The target is a DUF507 domain-containing protein from unclassified candidate division Zixibacteria, possibly a single domain of it.

Target sequence: MQRFVNYFDYLEEEIKLKKLQRIADVLCFLIVRKKLSIPEAEEKIQEARREAQEIVPDQMETFDLIYTNRFRRLIDQYLKRPPSPK

Starting binder sequence: PSEFERLRRKYRRFVRQDQRLFRQLEEVRESGGDEEAEEALEEAIVAVHEKSSKILGEAFRETRRIRRSEEGEDSEVRSEVRAFVADDYSDEDE

A model of the two together, with the target as the first chain:
């Protein structure tokens, strides 16, 4: 009986983590493929953070360290002044 | 070796691959901009980020597992996560 409860907890964790990964993958695609302006990407980051707050409210610091910082680097690398050729 | 160490090594391989692909993309853009080559490189970069995102998800799961087993380890988990993502911010290969 304990194993079944732990198994449902494991599945719930898996669902939460997959939602976060999906959010991150979509945003990464939009930034790398230049589908967003910088203001749009920043807005999408805040939307992602709001969704993460509902999914993992007790781990927002970890979410910010892993995902939010990654999104900001992608913006800097792909949207913020793609290097002019000259 | 801890699970974070294993995941960090995998993650750093993808970070290095990302950096190589980005440099190749910059070279293509500087040489006159071959649109097919640029699109192929961008697709490869997206694929690399999708793989590294799975590794980041495994790291996130590991942080939750450790916190459940020992409440006093929250600061250690934070330190491990900060070390894990440090390569995203620095070009300290000097």

All structures and binding outcomes described here are computed predictions, and none comes from an assay.

## Mutant 1

With F22D in helix 1, the binder is predicted to outperform the starting design. The phenylalanine rests against target Q77 and Y78, whereas the aspartate forms a salt bridge with target R81. Charge pairing plausibly suits this site, although hydrogen bonds also appear from binder H49 to target Y78 and from binder S53 to target Q21. This mutant becomes the incumbent.

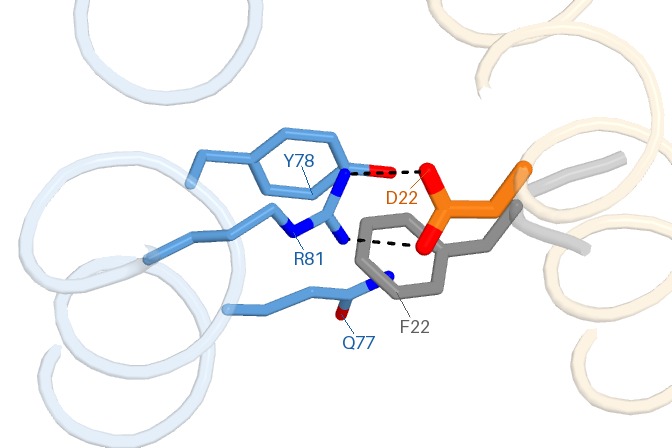
F22D beside target Q77, Y78 and R81, with the old side chain gray, the new one orange and target residues blue. Each close-up shows one of several predicted models, with close polar atoms joined by dashes; a bond that most other predictions lack is treated as absent in the text.

## Mutant 2

Put simply, D22E, F60Y, R64L and Y89H make the modelled binding far weaker. No reliable pose emerges, so only the incumbent's contacts offer clues. Binder F60 sits among target L17, L20, V56, F63 and I66, where a hydroxyl may be unwelcome, and leucine cannot reproduce the salt bridges from R64 to target E13 and D58.

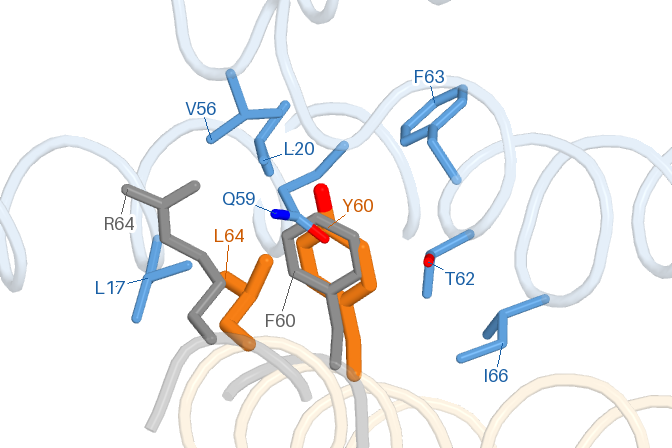
F60Y and R64L with target L17, L20, V56, Q59, T62, F63 and I66.

## Mutant 3

For S52A and Y89F, the predicted verdict is neutral. Each removes a hydroxyl: position 52 loses its hydrogen bond to target R70, and position 89 now only grazes target R73. Neither contact seems essential, and the incumbent stands.

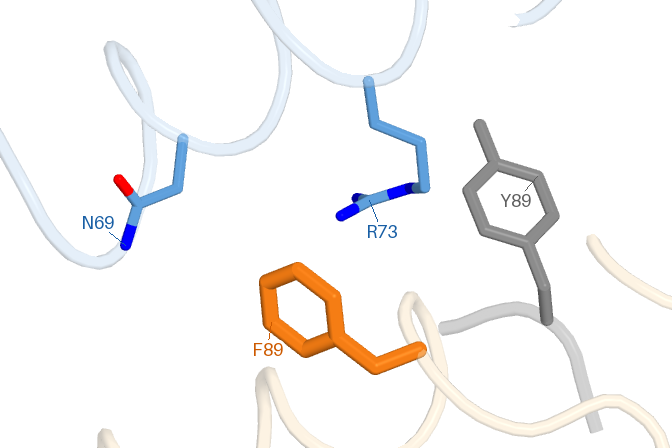
Y89F near target N69 and R73, with the old binder superposed on the new pose.

## Mutant 4

With Q17M, E39A, T63S and Y89F, the binder is expected to perform like the incumbent, which is retained. Position 17 has no stable contact in either form. Binder E39 gives up a salt bridge to target R33, T63 its hold on target Q59 and T62, and Y89 its packing against target R73, apparently at little combined cost.

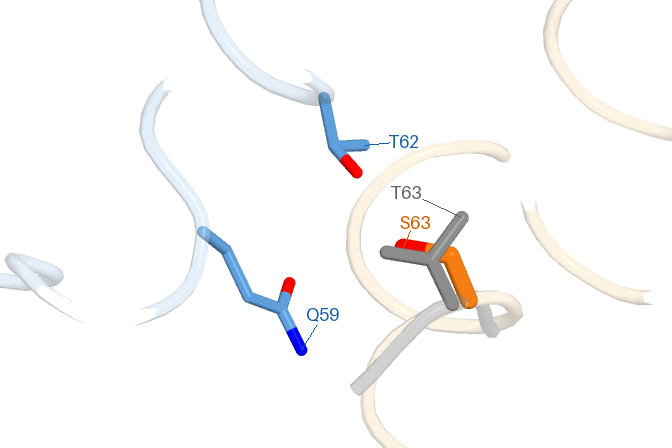
T63S beside target Q59 and T62.

## Mutant 5

Together, E26Q and G57H make the binder stick more tightly in the prediction, and both are carried forward. Position 26 loses a salt bridge to target R81. In helix 2, histidine fills space that glycine leaves empty, lying against target Q21 and Y67 and hydrogen bonding to D25 and Y67. A ring that both packs and bonds is the likelier source of the gain, though it is not tested alone.

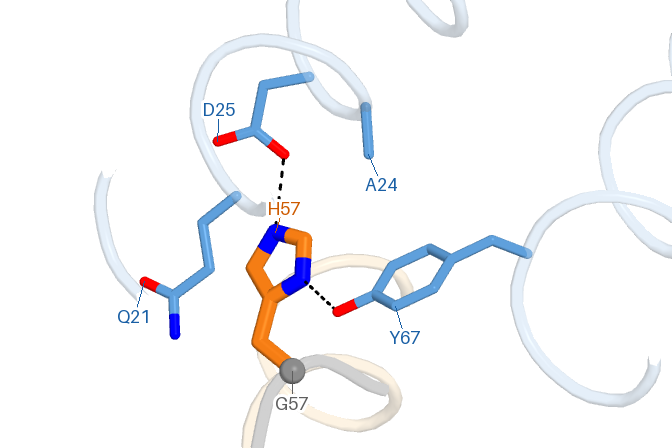
G57H with target Q21, A24, D25 and Y67.

## Mutant 6

For S52N, F60I, R61Q and R78E, the computed verdict is strongly unfavorable. The complex cannot be placed with confidence. Isoleucine may underfill the hydrophobic site of binder F60, glutamine forfeits the salt bridge from R61 to target E14, and R78E sets an acid opposite target E61. Any of these could contribute.

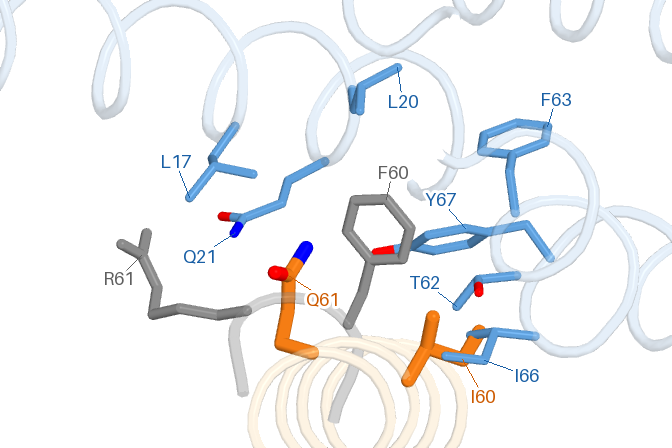
F60I and R61Q near target L17, L20, F63, I66 and Y67, with the mutant superposed on the earlier pose.

## Mutant 7

Carrying D22H, H49R, R64K and R67D, the binder is predicted to fall far short of the incumbent. Again the pose is unresolved. D22H removes the charge paired with target R81, H49R brings a positive charge near target R70, and R67D turns a partner of target D58 into a like charge. Mismatched charges are a reasonable but unproven explanation.

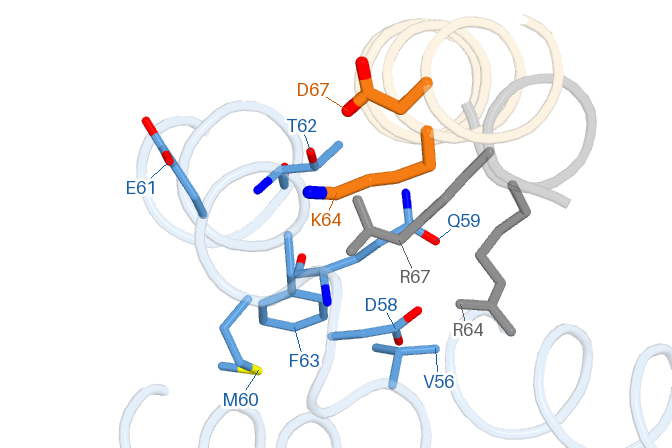
R64K and R67D near target V56, D58 and Q59, with the mutant superposed on the earlier pose.

## Mutant 8

In short, D22E and R61P greatly loosen the predicted binding. No dependable pose is found. Proline would remove the salt bridge from binder R61 to target E14 and its contact with L17, and could distort helix 2 beside F60. Glutamate preserves the charge at position 22, but it also appears in mutant 2 and cannot be cleared.

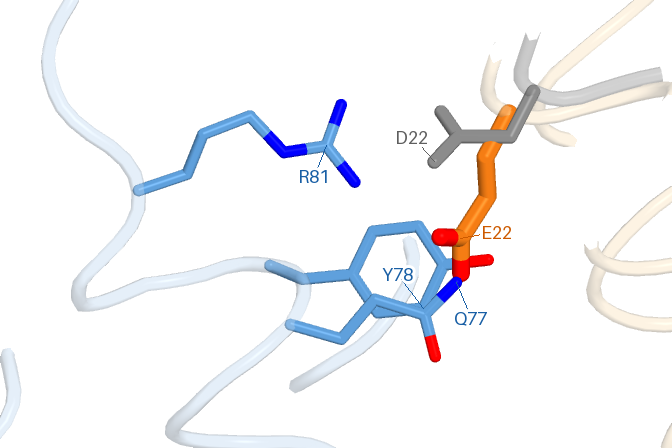
D22E near target Q77, Y78 and R81, with the mutant superposed on the earlier pose.

## Mutant 9

For H49N and D88N, the modelled verdict is favorable, and this mutant takes over as incumbent. Asparagine 49 relinquishes target C28 and Y78 but stays against V32, and its hydrogen bonding to R70 now includes a backbone bond. Position 88 loses a marginal contact with target R73, which gains a salt bridge to binder D18. The benefit may lie in this rearrangement around the two arginines.

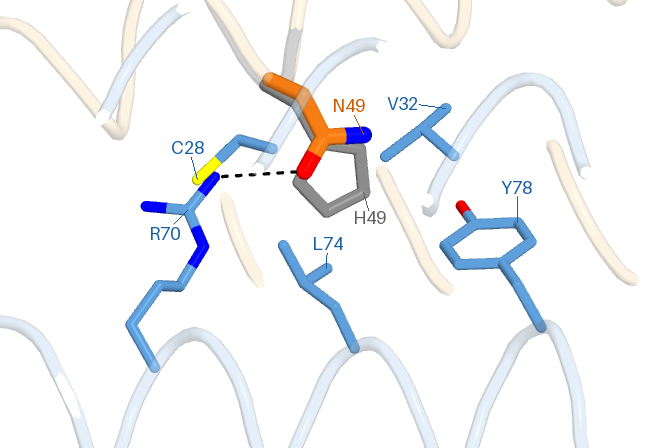
H49N with target C28, V32, R70, L74 and Y78.

## Mutant 10

With R29D and R78N, the binder is expected to underperform the incumbent by a wide margin. Binder R29 lies near target K34 and R81, so an acid looks attractive there, yet no trustworthy pose results. Losing the salt bridge from binder R78 to target E61, as in mutant 6, may be responsible, but the mutations are not separated.

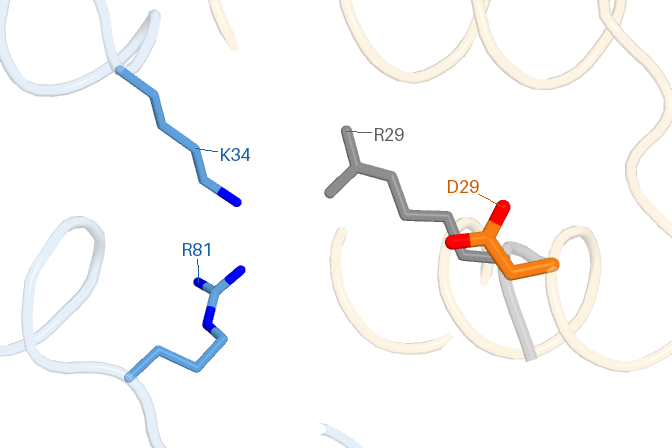
R29D near target K34 and R81, with the mutant superposed on the earlier pose.

## Mutant 11

Taken together, Q19R, L56A, A59L and V85A tighten the predicted binding, and all are kept. Position 56 largely withdraws from target I66 and R70, while the new L59 and binder F84 settle against I66. Binder Y11 gains a hydrogen bond to R70, and A85 keeps target L65 while releasing N69. Redistributed hydrophobic bulk plausibly outweighs the like charge that R19 brings near target R73.

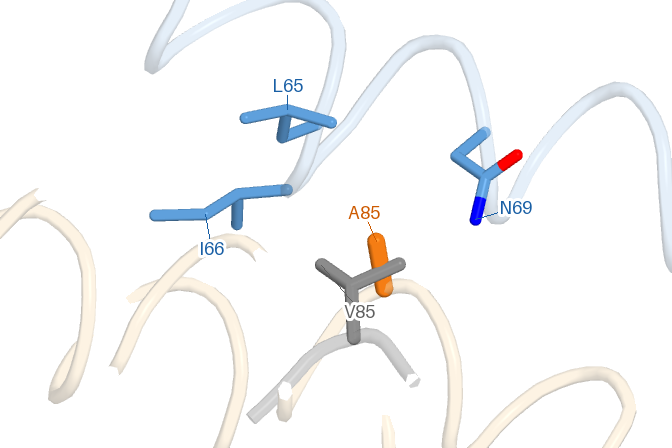
V85A with target L65, I66 and N69.

## Mutant 12

For D18Q and E42H, the computed verdict is decidedly unfavorable. Binder D18 pairs with target R73 and hydrogen bonds to Q77 and Y78, but glutamine keeps only a hydrogen bond to R73. Histidine 42 scarcely reaches target R33, the glutamate's salt-bridge partner. The pose moves, suggesting that one or both acids hold the binder in register.

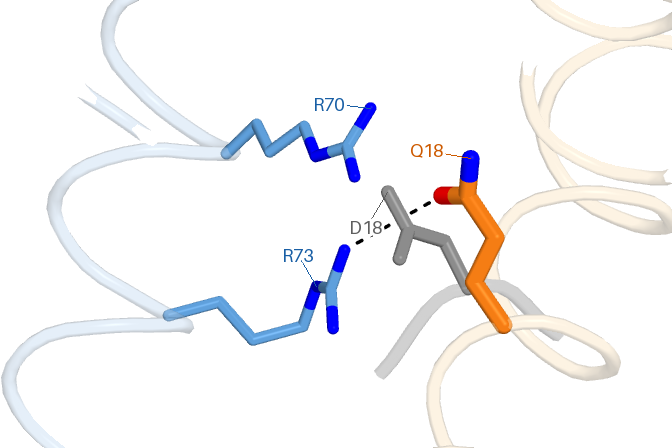
D18Q near target R70 and R73, with the old binder superposed on the new pose.

## Mutant 13

With S52A and K54E, the binder is predicted to match the incumbent, which remains. Position 52 only brushes target R70 in either form, and position 54 has no lasting target contact, which probably explains why its charge can be reversed.

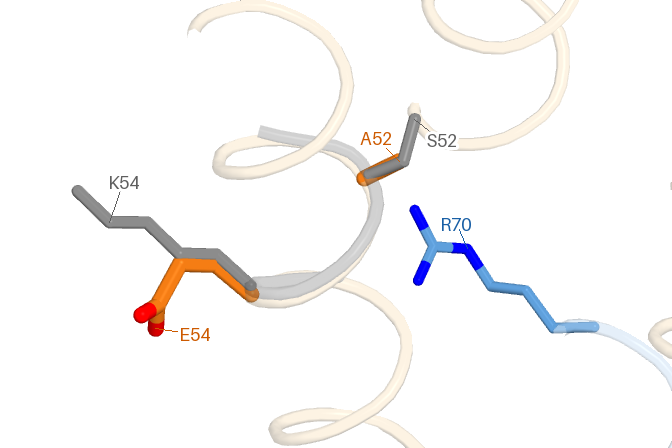
S52A and K54E with target R70.

## Mutant 14

On its own, S52A leaves the modelled binding essentially as before and is not adopted. Serine and alanine both make only glancing contact with target R70, indicating that this hydroxyl is dispensable.

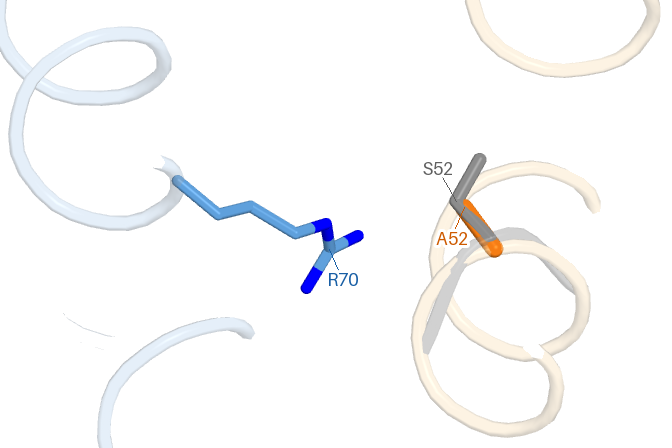
S52A beside target R70.

## Mutant 15

For Q26E, N49V, A56W and R68N, the predicted verdict is sharply unfavorable. Position 26 leaves target R81, valine 49 retains only the backbone hydrogen bond to target R70, and position 68 trades its salt bridge with target E13 for a hydrogen bond. Tryptophan reaches target I66 and R70, but binder Y11, V15 and D18 lose contacts with R70 or R73, perhaps because its bulk displaces helix 1.

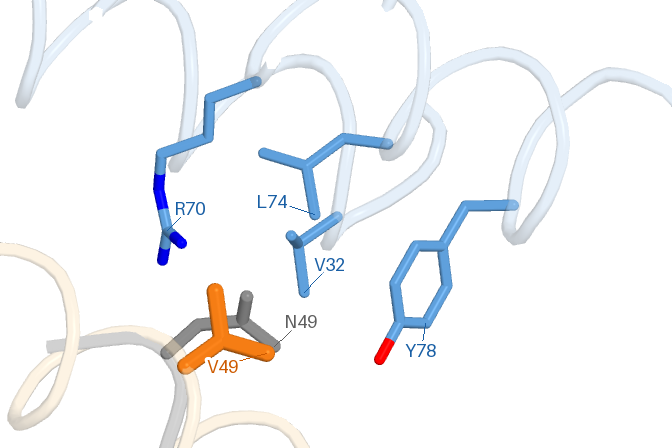
N49V with target V32, R70, L74 and Y78.

## Mutant 16

With E30A and I55V, the binder is expected to perform on a par with the incumbent, which is kept. Neither position engages the target consistently before or after, so their tolerance is unsurprising.

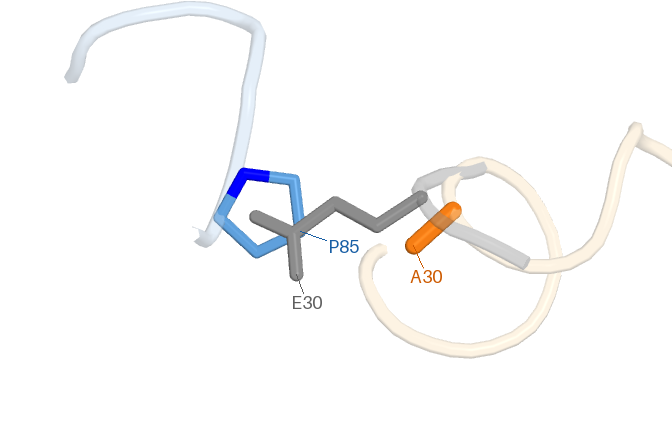
E30A with target P85.

## Mutant 17

Put plainly, R68Y and V81P make the predicted grip much weaker. Tyrosine abandons the salt bridge to target E13 and leans on target Y10. Proline loses the valine's contacts with target T62, L65 and I66 and may disturb helix 3. The binder shifts, and its Y11 and V15 leave target R70 and R73.

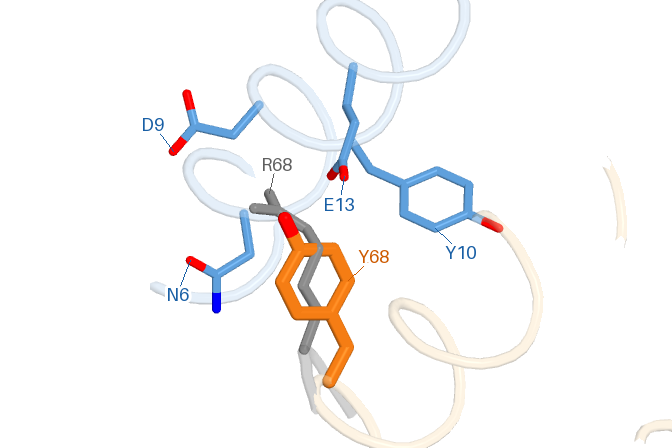
R68Y near target N6, D9, Y10 and E13, with the old binder superposed on the new pose.

## What the predictions favor

The best design is mutant 11, which carries Q19R, F22D, E26Q, H49N, L56A, G57H, A59L, V85A and D88N. It is predicted to bind far better than the starting design, with a confidently modelled interface.

Final binder sequence: PSEFERLRRKYRRFVRQDRRLDRQLQEVRESGGDEEAEEALEEAIVAVNEKSSKIAHELFRETRRIRRSEEGEDSEVRSEVRAFAADNYSDEDE

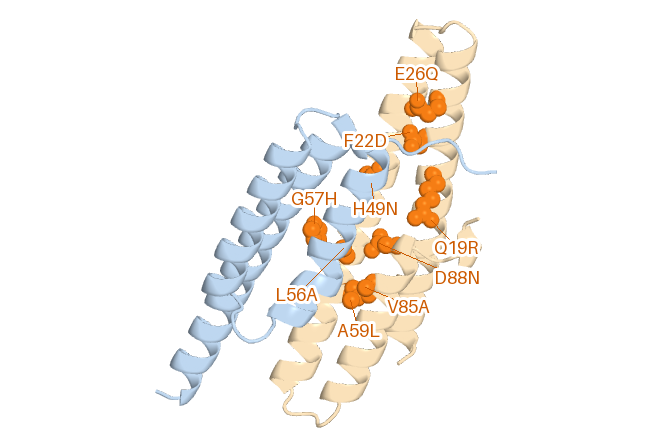
The final complex, with the target pale blue, the binder pale orange and side chains that differ from the start as orange spheres.

The predictions favor a hydrophobic center, with binder F60 among target L17, L20, V56, F63, I66 and Y67, and binder L59, V81, F84 and A85 covering target L65 and I66. Beside it, they favor polar side chains that also pack: H57 at target D25 and Y67, and N49 and Y11 at target R70.

Around this center, the favored charges are complementary. Binder acids D18, D22 and E42 meet target R73, R81 and R33, while binder arginines 61, 64, 68, 78 and 82 meet target E14, E13, D58 and E61. Positions 17, 30, 39, 52, 54 and 55 tolerate the substitutions tried.

The models argue against replacing F60, stripping or reversing these charges, placing tryptophan at position 56, and putting proline in the contacting helices. Because each warning comes from mutations made in combination, the individual costs remain inferences.